# Designing a minibinder against aminoalkylphosphonate N-acetyltransferase

A mostly helical patch of protein surface that mixes small nonpolar side chains with charged ones poses a problem of fit: a binder has to cover the nonpolar groups without crowding them or stranding a charge away from water. Here the patch belongs to aminoalkylphosphonate N-acetyltransferase from Enterobacterales, and the binder is a helical protein of 71 residues. All structures and changes in binding described here are computed predictions, not measurements.

Target sequence: MSVELRSATLNDWQSVYGLICELKQREFDRDAFRAGFAANLLDSRFRYQLALHNGHPVAMVGLHLQFHLHHVNWIAEIQELVVMPQGRGLGIGKRLLAWAEQEARQEGAEMIELSTSTGRQDAHRFYQREAYQPTHVRFTKAL

Starting binder: MVTAESLRRAARELARAYRRIRDPEIREAVAFLLEILREYLGSKRAGDPRKRAILYNIAERMLRSIRRRRR

Backbone model:
């Protein structure tokens, strides 16, 4: 039994799509998804890591790096973190989180942040165990 | 509102830029988008306006990234 981490490439788009569908519990337009993923891969501020269990992608983390004026520094954001049901219970989420934190440190980010929906209590418990603090409220408005 | 004509113009600019790209990873990513744009723009229905706007914004983002690398 082995878990391997590696960077996602453009050829991984179908696996990444499936993982995002699991994260969001819905389907998306595949052409728009492929195009957006390709564009993000060209932008060095987006980093995507896959976790493979016995050679099969079962999890991913998406990381975004941005200079925040109000911090006067780089801040890392976890935009996606998802583990497929068959990959759960193997510590994969923690390994991907550790990768994201190290990646952020190497780029000089002073902190790493994320947003999760208020209804995802298992995600809340996971991040709190990993020493993340719920310091902010996120507001959204459809345009 | 993004029009089909605006998207066609962005696609032509992206195709022009593509001919000068040497990096294999960048070349592959741009080729993927060009294929998607060609298929979408070949539709007589002009497609979903939301999809058109998303594709336009992605194309413009790629163009800006490619042009920035040339400087």
């Amino acid at each position: 039994m082995s878990v391997e981490l590696r960077s996602a490439t453009l050829n991984d788009w179908q696996s990444v799509y499936g993982l995002i569908c699991e994260l969001k519990q819905r389907e998306f337009d595949r052409d728009a998804f492929r195009a957006g993923f390709a564009a993000n891969l060209l932008d060095s501020r987006f980093r995507y890591q896959l976790a493979l269990h016995n050679g099969h992608p079962v999890a991913m983390v998406g990381l975004h790096l941005q200079f925040h004026l109000h911090h006067v520094n780089w801040i890392a954001e976890i935009q996606e973190l998802v583990v497929m049901p068959q990959g759960r219970g193997l510590g994969i989420g923690k390994r991907l989180l550790a990768w994201a934190e190290q990646e952020a440190r190497q780029e000089g980010a002073e902190m790493i942040e994320l947003s999760t929906s208020t209804g995802r209590q298992d995600a809340h418990r996971f991040y709190q165990r990993e020493a993340y603090q719920p310091t902010h409220v996120r507001f959204t408005k459809a345009l | 509102m993004v029009t089909a004509e605006s998207l066609r113009r962005a696609a032509r600019e992206l195709a022009r830029a593509y001919r000068r790209i040497r990096d294999p990873e960048i070349r592959e990513a741009v080729a993927f988008l060009l294929e998607i744009l060609r298929e979408y723009l070949g539709s007589k229905r002009a497609g979903d306006p939301r999809k058109r706007a998303i594709l336009y914004n992605i194309a413009e983002r790629m163009l800006r990234s490619i042009r920035r690398r040339r400087r």

The binder meets the target through its helices 2 and 3. Every change is made in the binder, and each mutant is built on and compared with the current lead, the best design up to that point.

## Mutant 1

Ala29Ile + Met62Trp scores below the starting design. In that design, Ala29 on helix 2 touches target Leu42, and Met62 on helix 3 lies against target Ala38, Ala39 and Leu42. The mutant cannot be placed reliably on the target. Enlarging both side chains may crowd the area around that leucine.

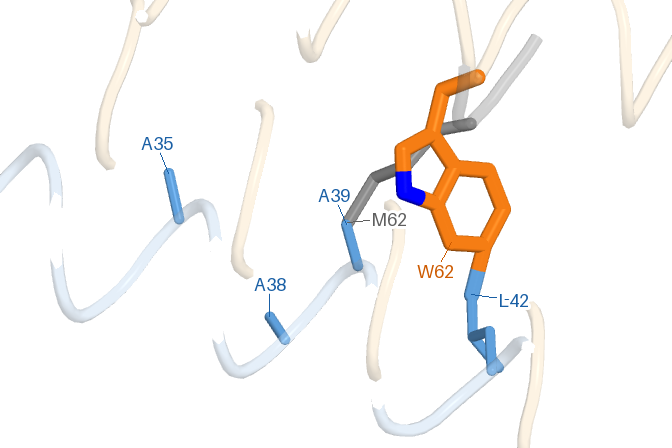
Met62Trp near target Ala35, Ala38, Ala39 and Leu42, with the old side chain in gray, the new one in orange and target residues in blue. The close-ups each come from a single predicted structure, whose polar contacts are dashed; the text follows the consensus of the predictions, so the two can differ.

## Mutant 2

Ala29Leu scores far above the starting design and becomes the current lead. Where alanine reaches only target Leu42, leucine also meets Leu10, Ala38 and Leu41, probably filling a nonpolar space that a methyl group leaves open. Elsewhere, binder Phe32 gains target Ala38, binder Ser65 gains target Leu42, and binder Glu39 forms a salt bridge with target Arg34.

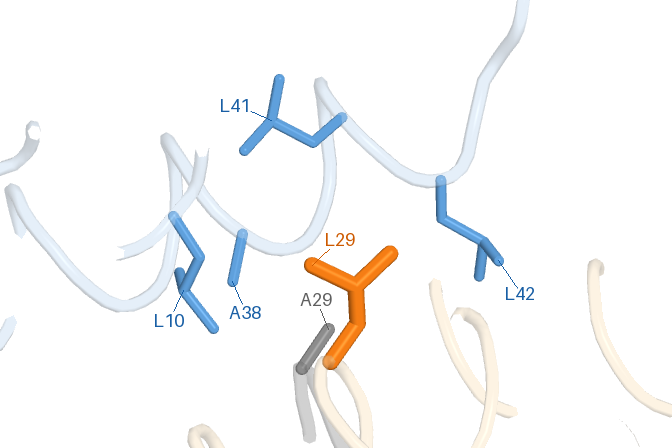
Ala29Leu with target Leu10, Ala38, Leu41 and Leu42.

## Mutant 3

Glu28Tyr + Leu55Arg scores far below the current lead. Glu28 on helix 2 normally rests on target Leu10, while Leu55 on helix 3 grazes target Asp31, Ala32 and Ala35. No dependable binding mode emerges, so it is unclear whether the added ring or the added positive charge is responsible.

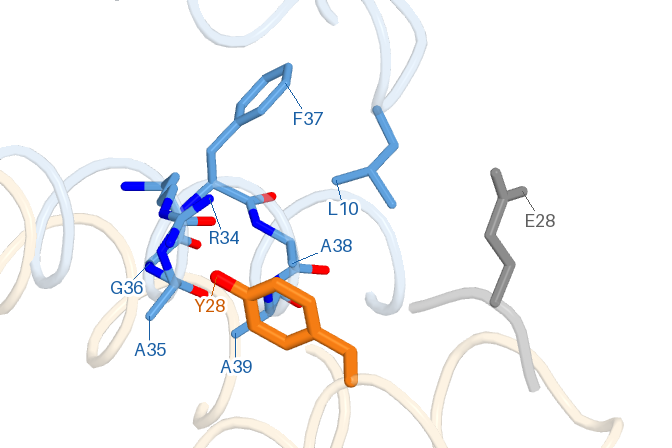
Glu28Tyr, laid onto the earlier design's pose, with target Leu10 and the stretch from Arg34 to Ala39.

## Mutant 4

With Phe32Asn + Lys51Arg + Met62Glu, the design scores far below the current lead, and its placement is uncertain. Phe32 on helix 2 had covered target Leu10, Trp13, Arg34 and Ala38, and Lys51 on helix 3 had paired with target Asp29 and Asp31. Arginine preserves that charge, so the likelier cost is putting polar groups where Phe32 and Met62 supplied nonpolar packing.

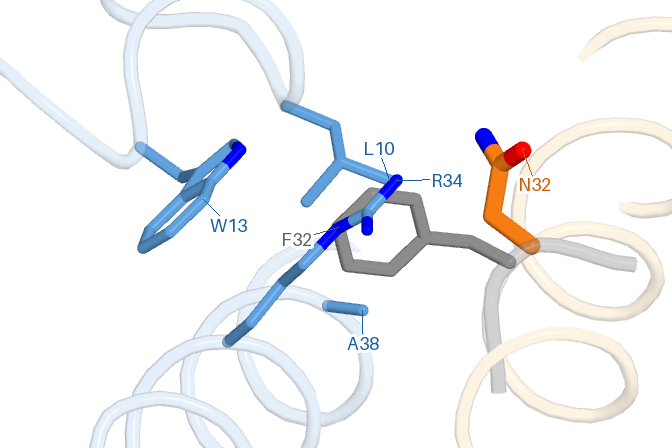
Phe32Asn with target Leu10, Trp13, Arg34 and Ala38.

## Mutant 5

Ile36Val + Glu60Ala + Arg68Glu also scores far below the current lead, with no trustworthy model of the complex. Of the original residues, only Ile36 on helix 2 steadily touches the target, at Asp31, Arg34 and Ala35. The other two changes alter the charges along helix 3 and could act indirectly, so valine cannot be singled out.

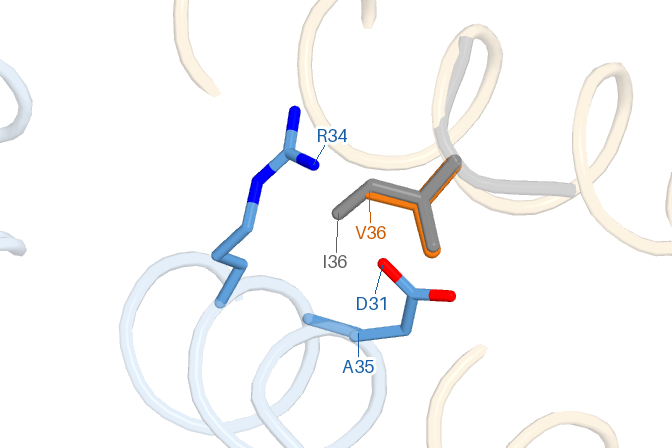
Ile36Val with target Asp31, Arg34 and Ala35.

## Mutant 6

Met62Phe scores below the current lead. The ring touches the same target residues as methionine, Ala38, Ala39 and Leu42, so the contacts alone do not explain the drop. A flexible, unbranched chain may follow this surface better than a rigid ring.

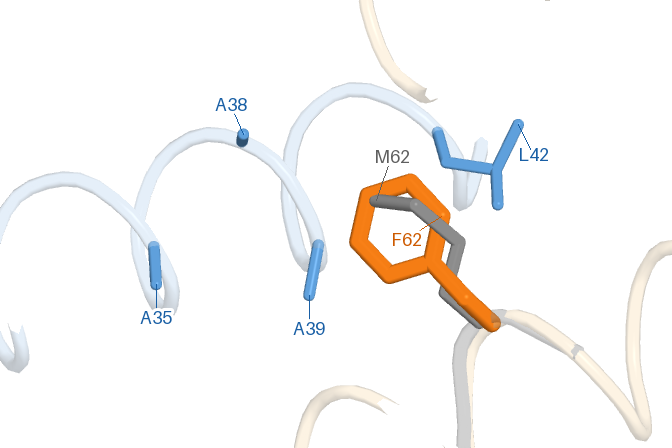
Met62Phe with target Ala35, Ala38, Ala39 and Leu42.

## Mutant 7

Leu29Ile + Met62Leu scores below the current lead. Ile29 keeps target Ala38, Leu41 and Leu42 but misses Leu10. Leu62 keeps target Leu42 but misses both alanines, and binder Ser65 loses its contact with Leu42. Both replacements are nonpolar, which suggests that reach and branching matter as well as hydrophobicity.

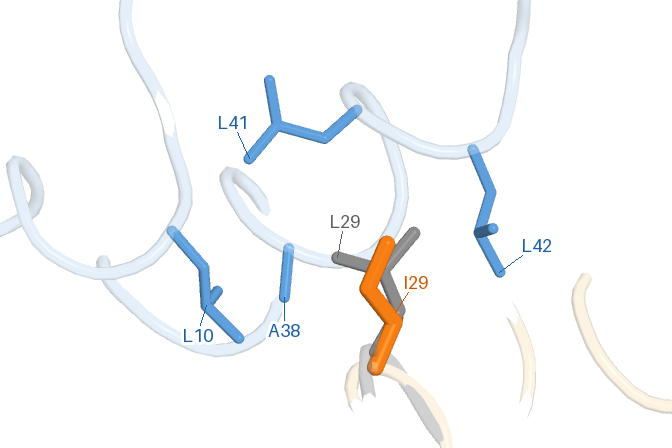
Leu29Ile with target Leu10, Ala38, Leu41 and Leu42.

## Mutant 8

Lys51Glu + Arg61Leu scores far below the current lead and yields no convincing complex. Glutamate puts a negative charge where lysine paired with target Asp29 and Asp31, which should be repulsive. Further along helix 3, leucine cannot reproduce Arg61's hydrogen bond to target Asn40 or its salt bridge to target Asp43. Either change could be costly.

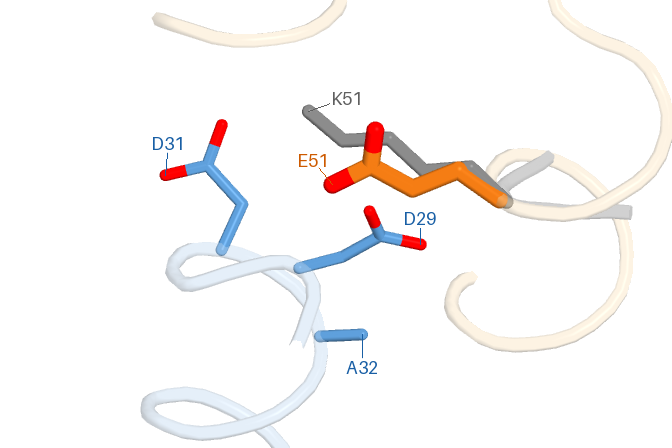
Lys51Glu with target Asp29, Asp31 and Ala32.

## Mutant 9

The combination Leu29Ile + Glu39Asn + Arg61Lys scores below the current lead. Ile29 again misses target Leu10. On helix 2, Asn39 relieves the like-charge pairing with target Asp31 but gives up the salt bridge to target Arg34. Lys61 still hydrogen-bonds to target Asn40, without arginine's packing there or its link to Asp43. These losses may add up.

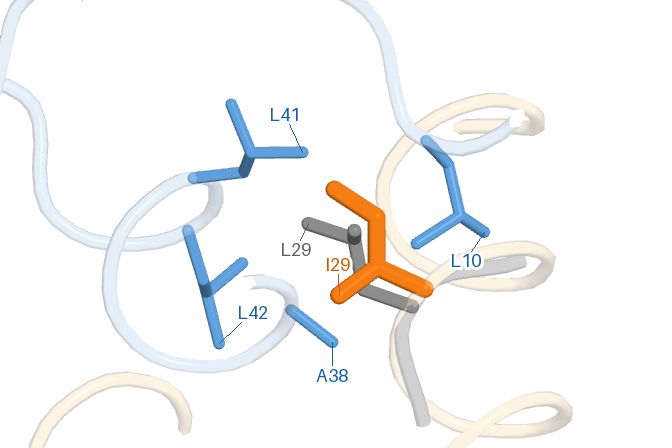
Leu29Ile among target Leu10, Ala38, Leu41 and Leu42.

## Mutant 10

Ile26Val + Ile54Thr scores above the current lead and replaces it. Val26 on helix 2 still rests on target Leu42, and Thr54 on helix 3 only brushes target Ala32, as isoleucine did. Binder Arg69 gains packing against target Leu42, but the contacts otherwise offer little explanation.

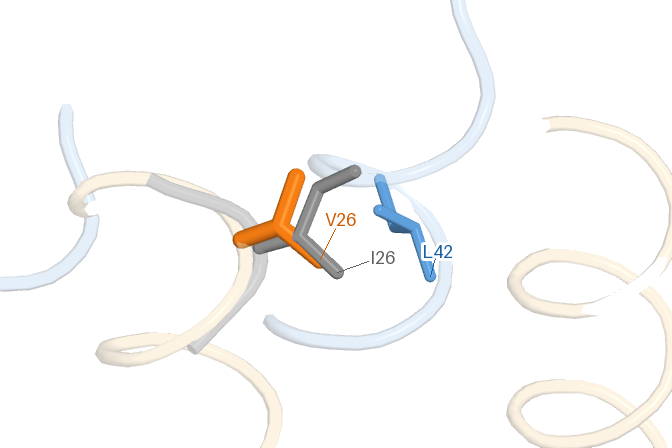
Ile26Val beside target Leu42.

## Mutant 11

Glu25Arg + Lys51Arg scores far below the current lead. Arg25 on helix 2 hydrogen-bonds to the backbone of target Leu41, where glutamate had no lasting contact. Arg51 keeps the salt bridge to target Asp29 but loses Asp31, and binder Glu39 parts from target Arg34. In this setting, the lost ion pairs may outweigh the new bond.

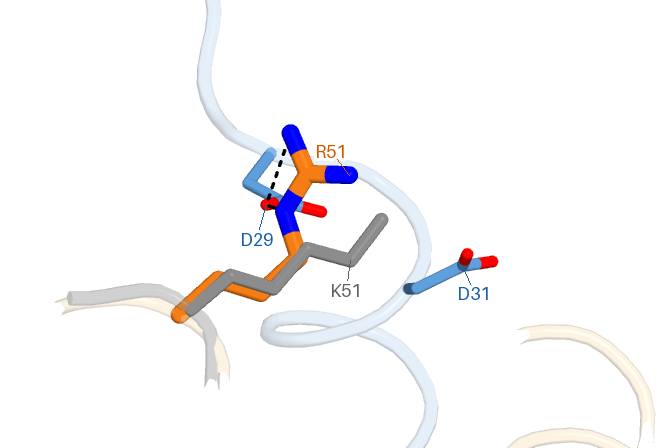
Lys51Arg with target Asp29 and Asp31.

## Mutant 12

Tyr40Phe + Leu55Met + Arg70Leu scores below the current lead. Phe40 on helix 2 reaches target Asp31, which tyrosine did not steadily touch, and Met55 turns a glancing contact into packing on target Asp31 and Ala35. Position 70, in the tail, stays clear of the target. Binder loop residue Arg45 now pairs with Asp31, while binder Ile36 loses that contact and Lys51 loses both salt bridges. This rearrangement does not reveal which change is at fault.

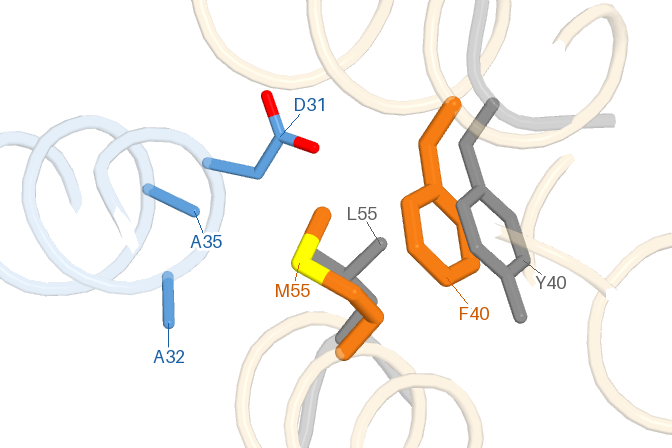
Leu55Met and Tyr40Phe with target Asp31, Ala32 and Ala35.

## Mutant 13

Glu28Lys + Phe32Gln + Ile36Leu scores far below the current lead and has no reliable placement. The original residues line one face of helix 2, running from target Leu10 and Trp13 to Asp31. Losing the Phe32 ring is a plausible cause, although the charge reversal at 28 and the altered branching at 36 may contribute.

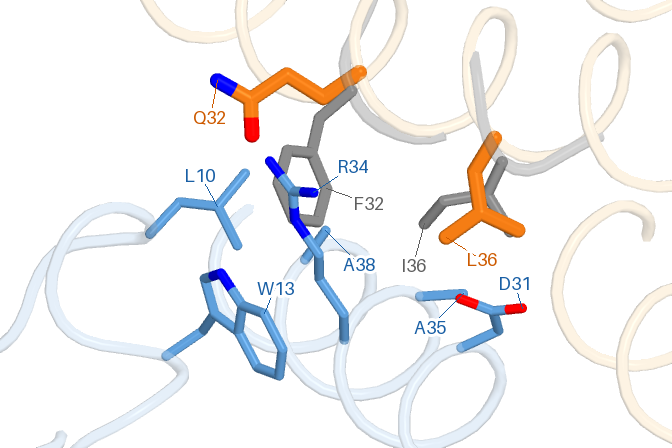
Phe32Gln and Ile36Leu with target Leu10, Trp13, Asp31, Arg34, Ala35 and Ala38.

## Mutant 14

For Thr54Met + Arg61Trp + Met62Leu, the design scores far below the current lead, and the modelled complex is too uncertain to interpret. Methionine adds bulk where Thr54 skimmed target Ala32. Tryptophan removes the charge with which Arg61 paired with target Asp43, and leucine may again fall short of target Ala38 and Ala39.

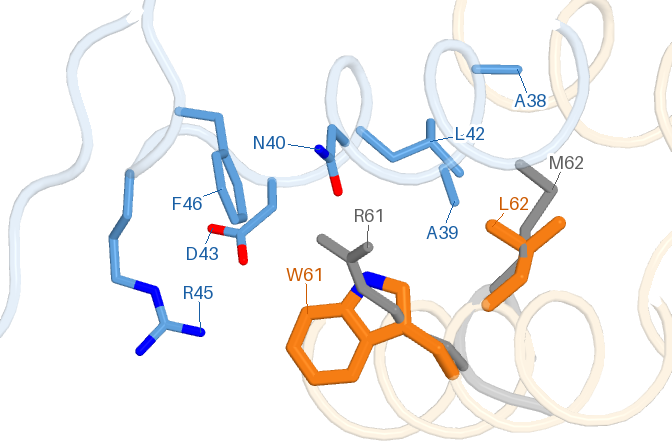
Arg61Trp and Met62Leu with target Ala38, Ala39, Asn40, Leu42, Asp43, Arg45 and Phe46.

## Mutant 15

Glu25Arg + Ile36Val + Tyr40Phe scores above the current lead and takes its place. Arg25 again bonds to the backbone of target Leu41, and Val36 keeps target Asp31 and Arg34 while releasing Ala35. Binder Phe40 and Leu55 now lie against Asp31, and binder Arg45 forms a salt bridge with it. Meanwhile, binder Lys51 loses both salt bridges and Leu29 loses target Ala38.

Each of these changes appeared earlier in a lower-scoring mutant, so the accompanying changes seem to matter. Perhaps the smaller valine helps Phe40 settle against the aspartate.

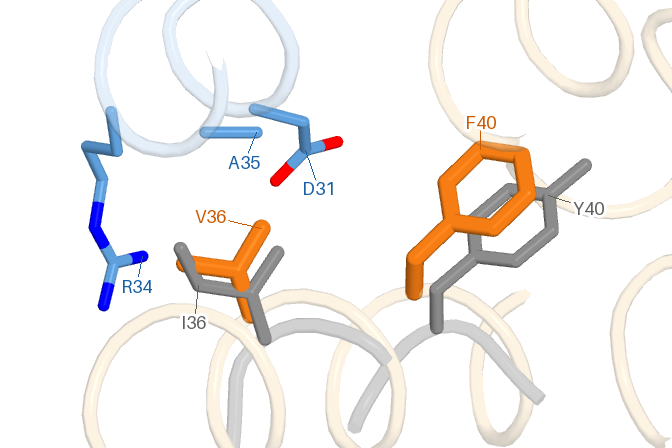
Ile36Val and Tyr40Phe with target Asp31, Arg34 and Ala35.

## Mutant 16

Ala4Val scores about level with the current lead, which is kept. Position 4 lies on helix 1, where neither side chain engages the target, so little effect would be expected.

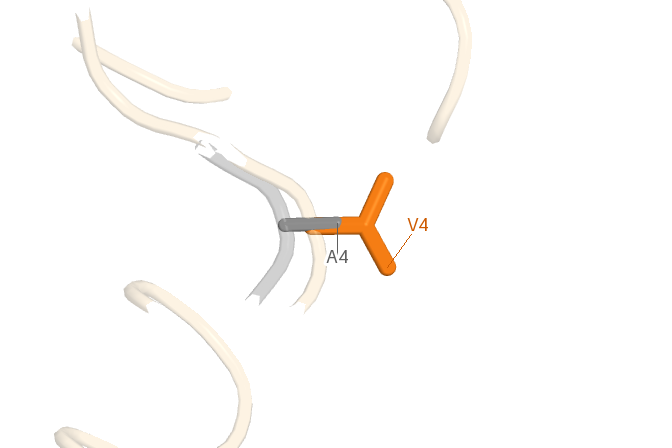
Ala4Val, with no target residue near enough to be drawn.

## Mutant 17

Arg25Phe + Val36Ser + Phe40Tyr scores far below the current lead and cannot be positioned with confidence. Phenylalanine has no side-chain donor for the backbone of target Leu41. Serine and tyrosine bring hydroxyl groups to positions that had packed on target Asp31 and, for Val36, Arg34. Both ends of helix 2 may therefore fit less well.

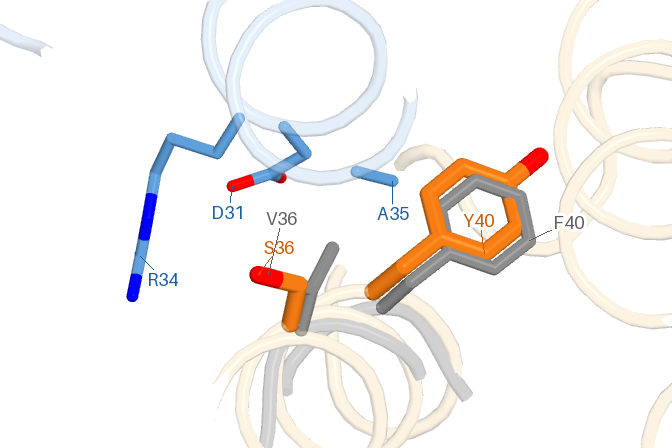
Val36Ser and Phe40Tyr with target Asp31, Arg34 and Ala35.

## Mutant 18

Glu28Leu + Leu29Val + Leu55Met scores far below the current lead. Leu28 still touches target Leu10, and Met55 adds target Ala35 to its contact with Asp31. Val29 keeps target Leu42 and gains Ala38, but loses Leu10 and Leu41. Binder Arg25 also loses its hydrogen bond, while binder Ile58 and Arg61 leave target Gly36 and Ala39, respectively. Valine may be too short to span the target's leucines, though it is not tested alone.

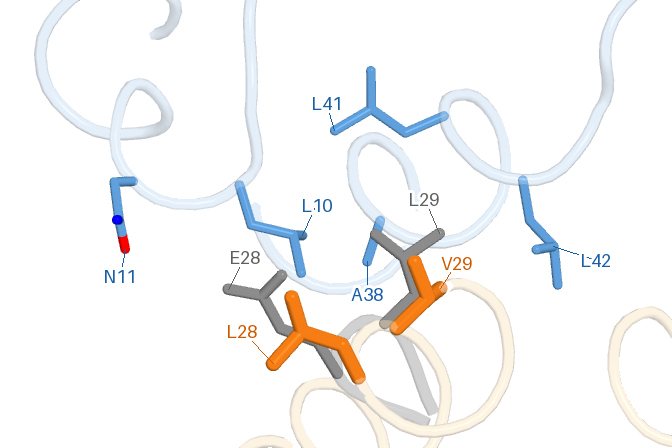
Leu29Val and Glu28Leu with target Leu10, Asn11, Ala38, Leu41 and Leu42.

## Mutant 19

Lys51Arg + Ile66Val + Arg69Ile scores above the current lead and succeeds it. Arg51 forms a salt bridge with target Asp29, which lysine now only rested against. Late in helix 3, Val66 grazes target Leu42 as before, while Ile69 gives up arginine's packing and backbone hydrogen bond there. The restored ion pair may explain the gain. Unlike in mutant 11, Arg51 replaces a lysine that has already lost its salt bridges, and binder Arg45 is paired with target Asp31.

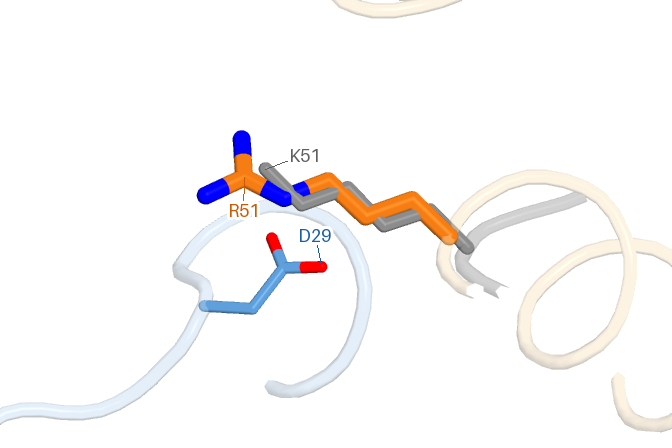
Lys51Arg beside target Asp29.

## The final design

Mutant 19 is the best design overall. It scores far above the starting binder, and its interface is predicted with confidence. It carries Ala29Leu, Ile26Val + Ile54Thr, Glu25Arg + Ile36Val + Tyr40Phe, and Lys51Arg + Ile66Val + Arg69Ile.

Final binder: MVTAESLRRAARELARAYRRIRDPRVRELVAFLLEVLREFLGSKRAGDPRRRATLYNIAERMLRSVRRIRR

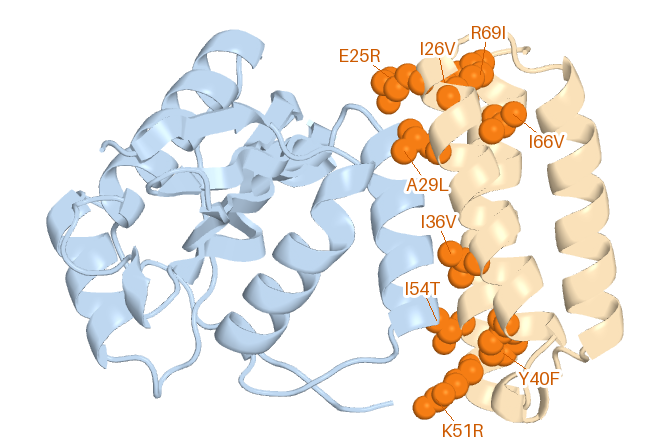
The final complex, with the target in pale blue, the binder in pale orange and side chains that differ from the start as orange spheres.

## What this target wants from a binder

The predictions favor a nonpolar center with carefully matched shapes. Leucine at binder position 29 has the clearest support, bridging target Leu10, Leu41 and Leu42. Binder Phe32 covers target Leu10, Trp13, Arg34 and Ala38, and a flexible Met62 lies over target Ala38, Ala39 and Leu42. Binder Val26, Leu33 and Ile58 extend this packing, while Val36, Phe40 and Leu55 gather around target Asp31.

At the rim, the predictions favor complementary partners: binder Arg51 for target Asp29, binder Arg45 for target Asp31, binder Glu39 for target Arg34, and binder Arg25 for the backbone of target Leu41.

They disfavor a ring at binder position 62. On weaker evidence from combined changes, they also disfavor beta-branched residues at 29, polar residues at 32 or 62, a negative charge at 51, and replacing Glu28 or Arg61. Changes near the target's aspartates are best judged together, since the same side chain appears in both higher- and lower-scoring mutants.